Researcher: The target is a secretion system C-terminal sorting domain-containing protein from Flavobacteriales.

Its sequence is MRNIIFFIFYIFIGITQLSAQTGTRHNPMSLQNEEKVVLISPNPATNQITVNASKVSTKVNSIAIYSIIGNEVLNIRPESNTVVMNVANLKKGKYIVKTFFSNGNSEVTTLIKN

The starting minibinder is SIETELLGKLLETAEAGIEEGLNERTVKKYLAKMQEVYKEHVLKVEDPDDKVKKLFDIYYNVKQAFIAFYKALMAANQ

Predicted starting complex, target first:
Amino acid sequence: MRNIIFFIFYIFIGITQLSAQTGTRHNPMSLQNEEKVVLISPNPATNQITVNASKVSTKVNSIAIYSIIGNEVLNIRPESNTVVMNVANLKKGKYIVKTFFSNGNSEVTTLIKN
Amino acid sequence: SIETELLGKLLETAEAGIEEGLNERTVKKYLAKMQEVYKEHVLKVEDPDDKVKKLFDIYYNVKQAFIAFYKALMAANQ
Repeated sequence: MRNIIFFIFYIFIGITQLSAQTGTRHNPMSLQNEEKVVLISPNPATNQITVNASKVSTKVNSIAIYSIIGNEVLNIRPESNTVVMNVANLKKGKYIVKTFFSNGNSEVTTLIKN
Repeated sequence: SIETELLGKLLETAEAGIEEGLNERTVKKYLAKMQEVYKEHVLKVEDPDDKVKKLFDIYYNVKQAFIAFYKALMAANQ
């Protein structure tokens, strides 16, 4: 019984690693991408940022901002691939912005908040 | 590598929670333990954003799998 429950858990591990696009899965250990589909400006930021994914036709489902230690501090479900987010209330520091696409892909960008 | 070490420790943490038995209390307990493990690893990195991004994605994916697994267990028990 215990071995079966761990087997089922590892199926969920495989599901969360799944990419909707055919081809190579996103490898978190090898992030080398000089050409990104998500552009964040200004960075460093003061009051607001524009998250721009208009280069691709794949819809943005959500955008989440995390503190560097993993606390979610902002999460939105936009209607567009060009999104303005208010970050004025974030404390000064480094953040992680994760953009989720409708095809199951995601892209991580660092944000510096002044 | 630090990435492989983090993945291993997060999986051990999830397995310990599954062995203890998952409910509202233990899920919250082990999610907190996973975040502590992640924090310990990410705070050691003073290097480029690439390593921070990799560690976060490892943590996020294991966390989401653990939550999804718990939700499936709760649905199956109803």

Modeller: All structures and binding outcomes here are computed predictions, not measurements.

Researcher: How do E to Y at position 15, F to L at 56 and F to Y at 69 together affect the binder's recognition of the target?

Modeller: Predicted recognition suffers badly, so the starting design remains the parent. There, binder E15 touches target F6 and hydrogen-bonds to Y10, binder F56 rests against target Y66 and I96, and binder F69 nestles among target I5, I8, F9 and F12. The variant cannot be placed reliably, and no single substitution can be blamed.

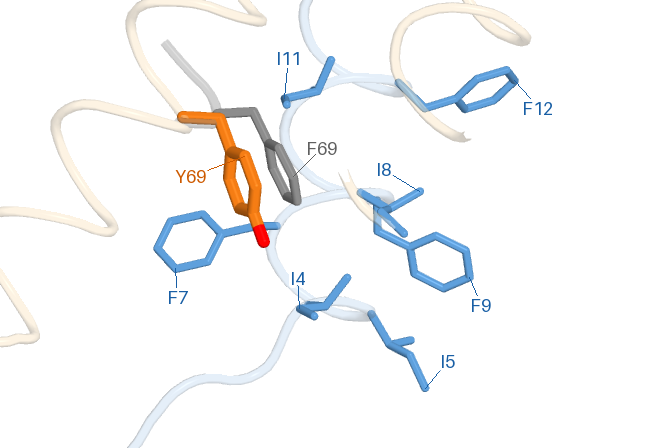
F to Y at position 69 near target I5, I8, F9 and F12, with the old side chain gray, the new one orange and target residues blue. Each close-up shows one of several predicted models, with close polar atoms joined by dashes; the discussion ignores those that don't recur across predictions.

Researcher: Does Y to W at position 38 do anything to binding?

Modeller: Yes, it weakens predicted binding, and the parent stays. In the binder's second helix, either ring hydrogen-bonds to the backbone of target I68 and touches I69. Tryptophan also reaches target I96, but binder D49 loses its salt bridge to target K94, and binder K53 leaves target T110. The larger ring may disturb the fit nearby.

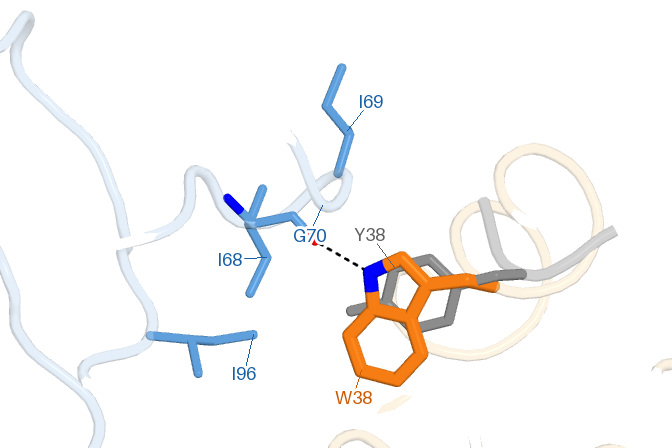
Y to W at position 38, with target I68, I69, G70 and I96.

Researcher: If we introduce D to Y at position 49, should the binder improve?

Modeller: No, expect a steep decline, so we keep the parent. In the binder's third helix, D49 forms a salt bridge with target K94 and a hydrogen bond with T110. The variant has no dependable placement, but a bulky ring plausibly suits this polar site poorly.

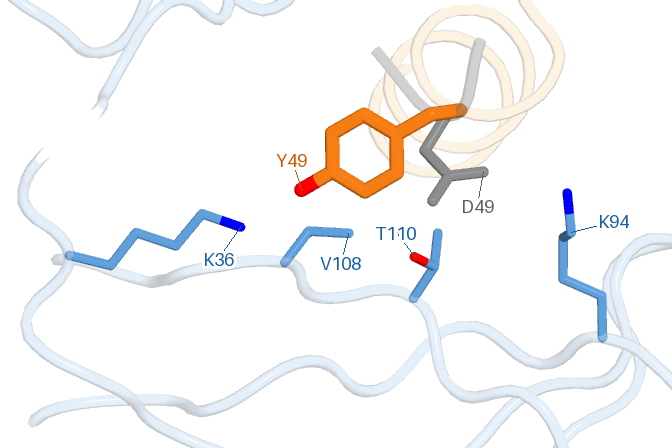
D to Y at position 49, laid onto the parent's pose beside target K36, K94, V108 and T110.

Researcher: F to G at position 56: good or bad for binding?

Modeller: Bad; predicted binding drops sharply, and the substitution is discarded. Glycine removes the ring lying against target strand residues Y66 and I96, and may also loosen the binder's third helix. Both are inferences, since the variant's position on the target is uncertain.

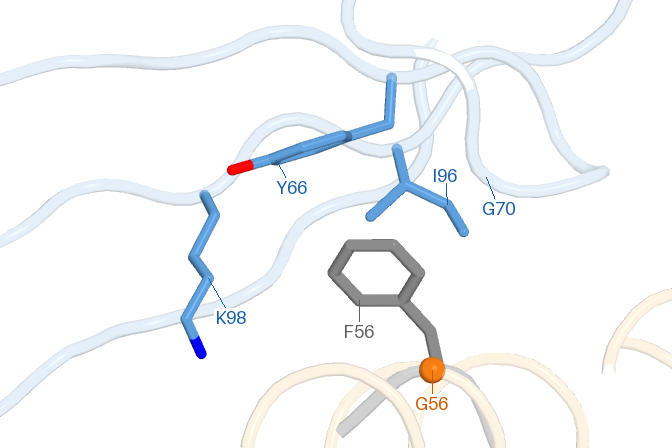
F to G at position 56, laid onto the parent's pose beside target Y66, G70, I96 and K98.

Researcher: Imagine a variant differing only by K to E at position 53. How would its affinity compare?

Modeller: Its predicted affinity is higher, and it becomes the parent. Lysine, in the third helix, simply touches target V108 and T110. Glutamate forms a salt bridge with target K36, touches V108 and T109, and hydrogen-bonds to T110's backbone and side chain. Offering the target's lysine an opposite charge, with these added bonds, apparently outweighs binder D49 losing its hydrogen bond to T110.

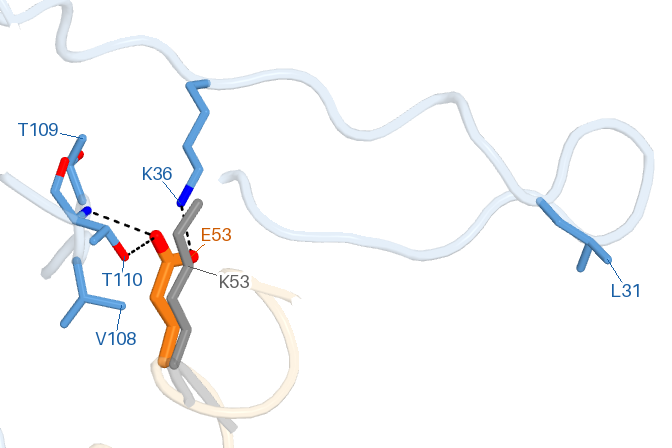
K to E at position 53, with target K36, V108, T109 and T110.

Researcher: What happens to recognition with P to D at position 48, V to A at 52 and D to E at 57?

Modeller: Predicted recognition improves, and all three carry forward. Binder loop position 48 makes no lasting contact either way, and alanine at 52 only grazes target I68, which valine rests against. Binder E57 keeps aspartate's salt bridge to target K98 and contact with V108. The backbone of binder E46 gains a hydrogen bond to target K94, perhaps through a loop adjustment, but no one substitution can take the credit.

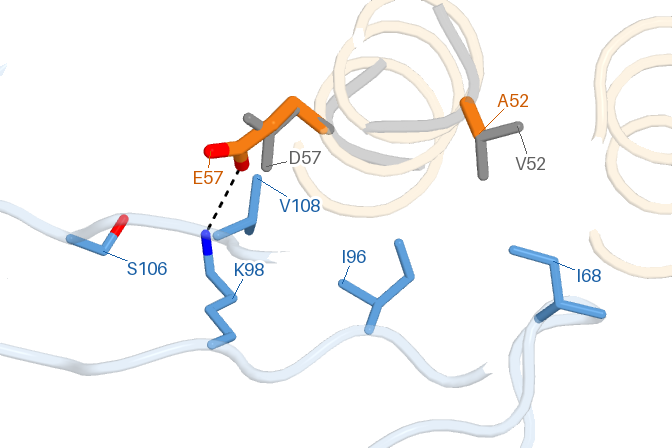
D to E at position 57 and V to A at 52, with target I68, I96, K98 and V108.

Researcher: Does Q to I at position 64 change binding at all?

Modeller: Not really; it is predicted to be neutral, so the parent stays. Both side chains only brush target T16 from the third helix, which probably leaves isoleucine little surface to bury.

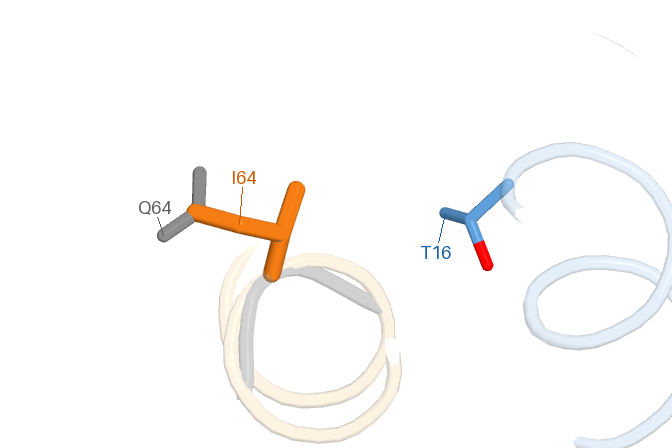
Q to I at position 64, with target T16.

Researcher: Should we expect improvement from E to W at position 46?

Modeller: No, expect no meaningful change, and glutamate stays. This binder loop residue hydrogen-bonds to target K94 through its backbone, which tryptophan can do too. The ring adds contact with K94, without evident benefit.

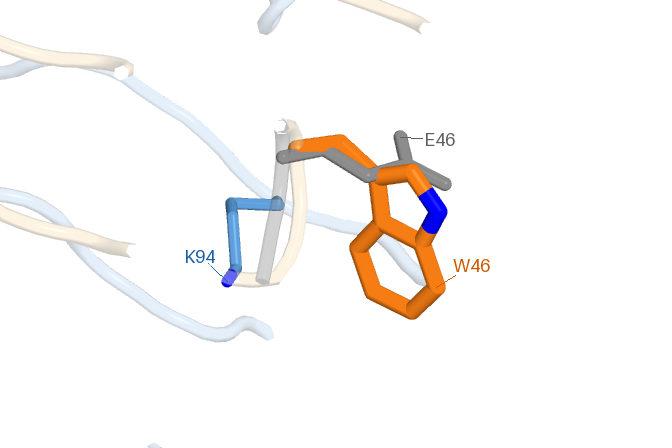
E to W at position 46, with target K94.

Researcher: E to M at position 15, E to Y at 53 and Q to D at 64: good idea or bad?

Modeller: Bad; modelled binding falls a long way, and the parent stands. Binder Y53 keeps only target V108, giving up the K36 salt bridge and T110 hydrogen bonds. Binder M15 touches target Y10 without the hydrogen bond and leaves F6, while binder D64 loses a faint contact with target T16. Binder D49, F56 and A72 also shed contacts. The polar network at 53 is a likely cause, though it is not isolated here.

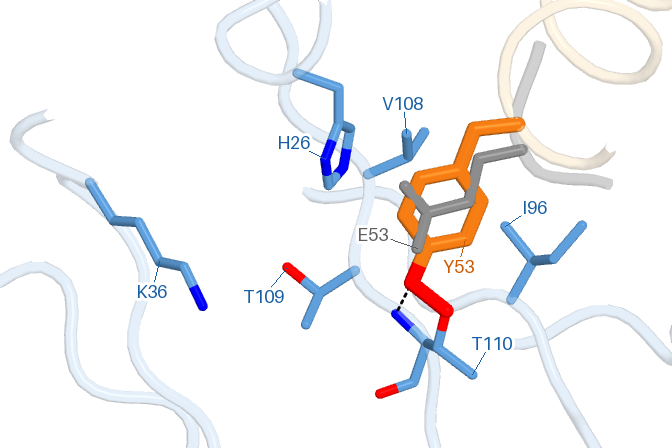
E to Y at position 53, with target K36, V108, T109 and T110.

Researcher: Picture the parent with E to S at position 53, Y to T at 59 and A to M at 65. How does affinity compare?

Modeller: Predicted affinity is much lower, so none is kept. Binder S53 merely skims target V108 and T110, without glutamate's salt bridge or hydrogen bonds. Binder T59 loses a slight contact with target G70, and binder M65 keeps target I13 but loses F12. Among other shifts, binder Q35 gains contact with target G70 but loses its hydrogen bond to N71. Losing E53 again accompanies a large decline, though the other substitutions may contribute.

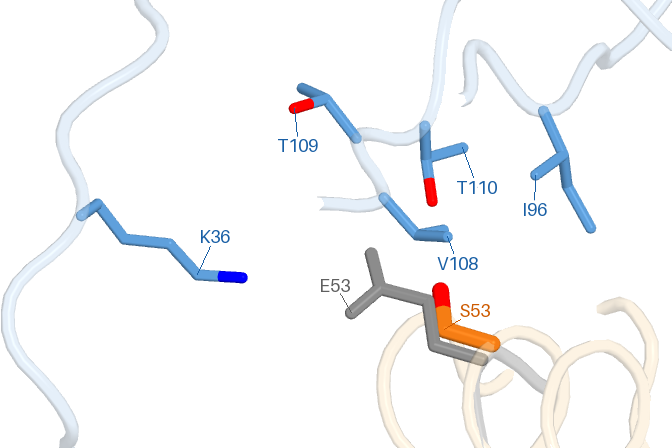
E to S at position 53, with target K36, V108, T109 and T110.

Researcher: How is recognition affected by E to K at position 15, N to D at 61 and F to Y at 69?

Modeller: Predicted recognition looks essentially the same, and the parent is retained. Binder K15 leaves target F6 and Y10. Binder D61 touches target T16, replacing a backbone hydrogen bond to it and contact with Q17. Binder Y69 keeps target I5 and F9 but loses I8 and F12. These losses all lie along the target's helix, suggesting that it tolerates a looser fit.

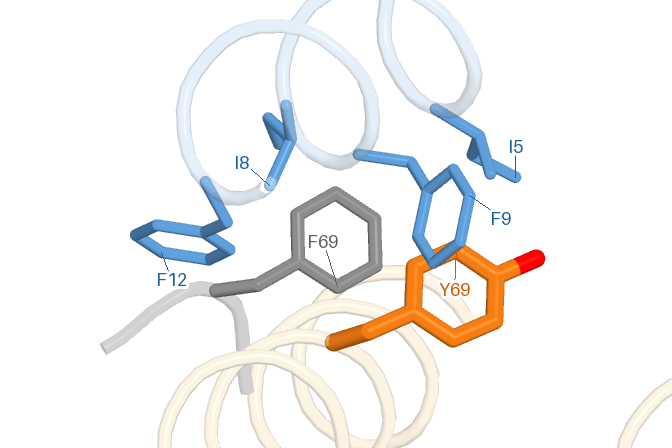
F to Y at position 69, with target I5, I8, F9 and F12.

Researcher: Does T to E at position 4 do anything to binding?

Modeller: Not really; the prediction is neutral, and threonine stays. This position in the binder's first helix makes no persistent target contact with either residue, so the new charge has no apparent partner there.

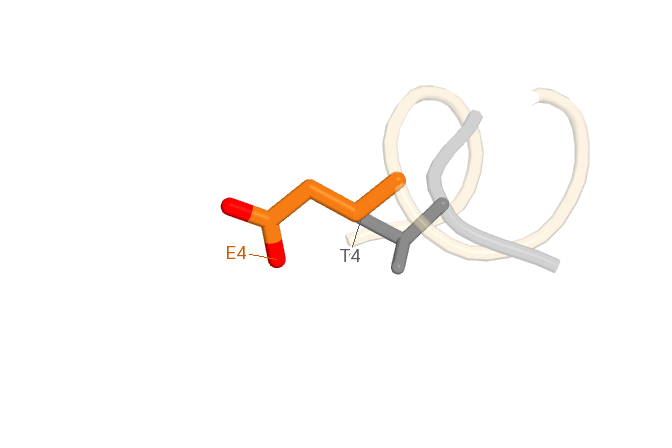
T to E at position 4, with no target residue close enough to draw.

Researcher: If we introduce K to R at position 39, should binding improve?

Modeller: No, expect much the same binding, so lysine stays. Both residues lean on target I69 from the second helix, presumably through the hydrocarbon stretch that each offers.

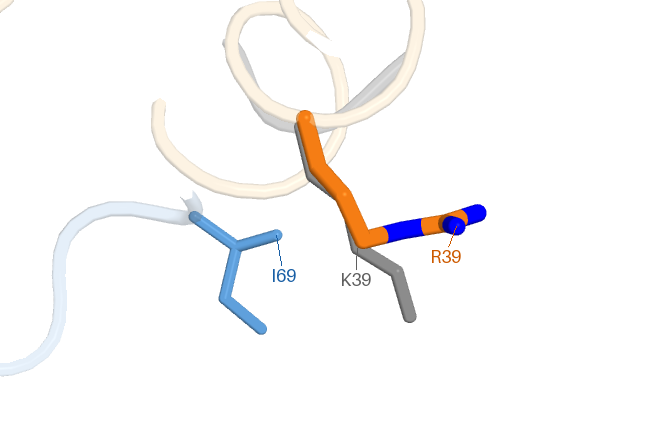
K to R at position 39, with target I69.

Researcher: Y to F at position 60: good or bad for binding?

Modeller: Neither; predicted binding holds steady, and the parent is unchanged. Phenylalanine keeps this third-helix position against target K98 and F100 and adds Y66. The ring seems sufficient without the hydroxyl.

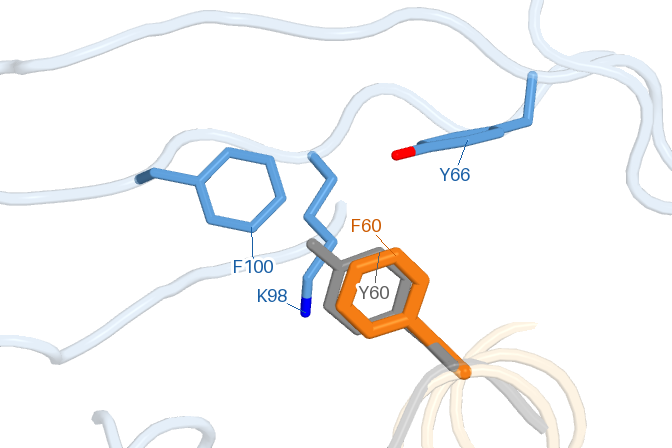
Y to F at position 60, with target Y66, K98 and F100.

Researcher: Imagine A to K at position 14, E to Y at 57 and F to D at 69. How would affinity compare with the parent's?

Modeller: Predicted affinity is comparable, and the parent stays. The binder shifts, with K14 leaving target F9 and D69 abandoning the hydrophobic patch on the target's helix. Binder L11 and E15 lose contacts there too. Binder Y57 trades the salt bridge with target K98 for hydrogen bonds to the backbones of S106 and V108. Those bonds may compensate, or the helix contacts may matter little.

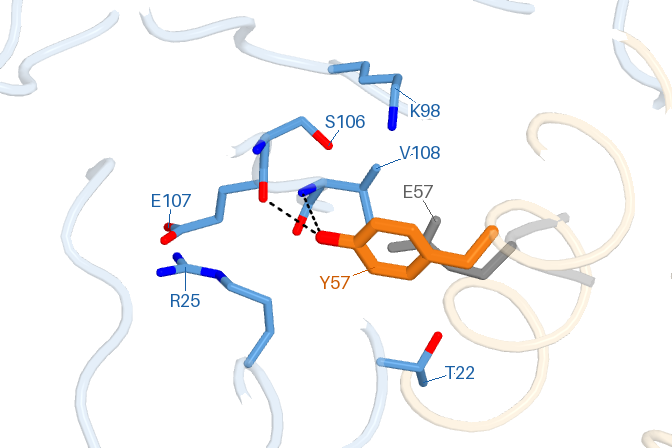
E to Y at position 57, with target K98, S106, E107 and V108.

Researcher: What does V to I at position 62 do for recognition?

Modeller: Modelled recognition is essentially unchanged, so valine stays. Either side chain meets target I13 from the third helix. Binder L11 loses its own contact with I13, so the extra bulk may just redistribute the packing.

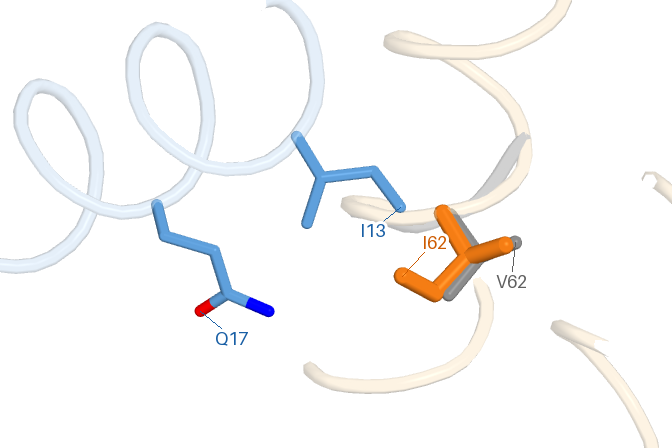
V to I at position 62, with target I13 and Q17.

Researcher: Does D to N at position 49 affect binding?

Modeller: Not really; it is neutral in the prediction and is not adopted. Asparagine replaces the salt bridge to target K94 with a hydrogen bond and still touches T110. Given tyrosine's large decline in an earlier parent, compact size and polarity seem to matter more here than charge.

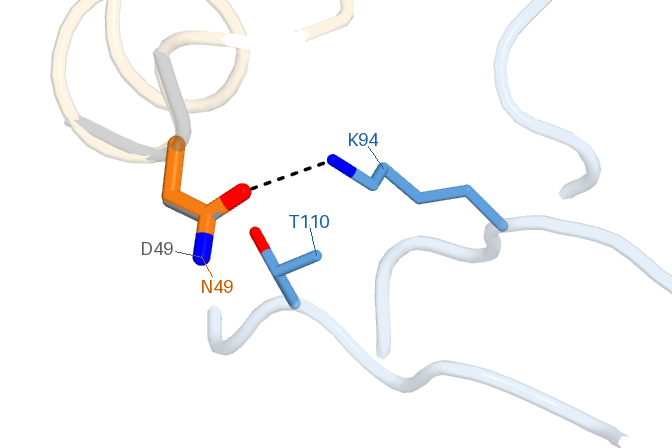
D to N at position 49, with target K94 and T110.

Researcher: Which design comes out best overall?

Modeller: The one combining K to E at position 53, P to D at 48, V to A at 52 and D to E at 57. It is predicted to bind far better than the start, with a confidently modelled interface.

Its sequence is SIETELLGKLLETAEAGIEEGLNERTVKKYLAKMQEVYKEHVLKVEDDDDKAEKLFEIYYNVKQAFIAFYKALMAANQ

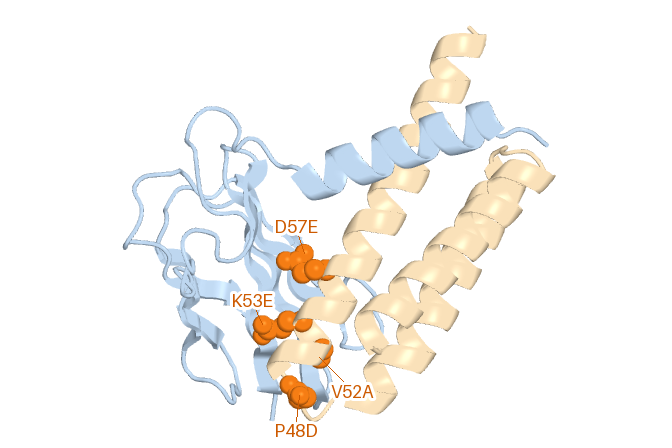
The whole final complex, with the target pale blue, the binder pale orange and side chains that differ from the start as orange spheres.

Researcher: What does this target want from a binder?

Modeller: The predictions favor polar partners for the lysines on and beside its strands, next to aromatic packing. The clearest gain is glutamate at binder position 53, facing target K36 and T110. They also favor a compact polar residue at 49, phenylalanine at 56, tyrosine over tryptophan at 38, and either tyrosine or phenylalanine at 60. An acid at 57 pairs with target K98, though it may be replaceable.

Binder L11, I18, V62, A65, F66 and F69 cover the target's hydrophobic helix, where several contacts can go at little predicted cost. The things to avoid are a bulky ring at 49, glycine at 56 and, judging partly from combined substitutions, giving up glutamate at 53.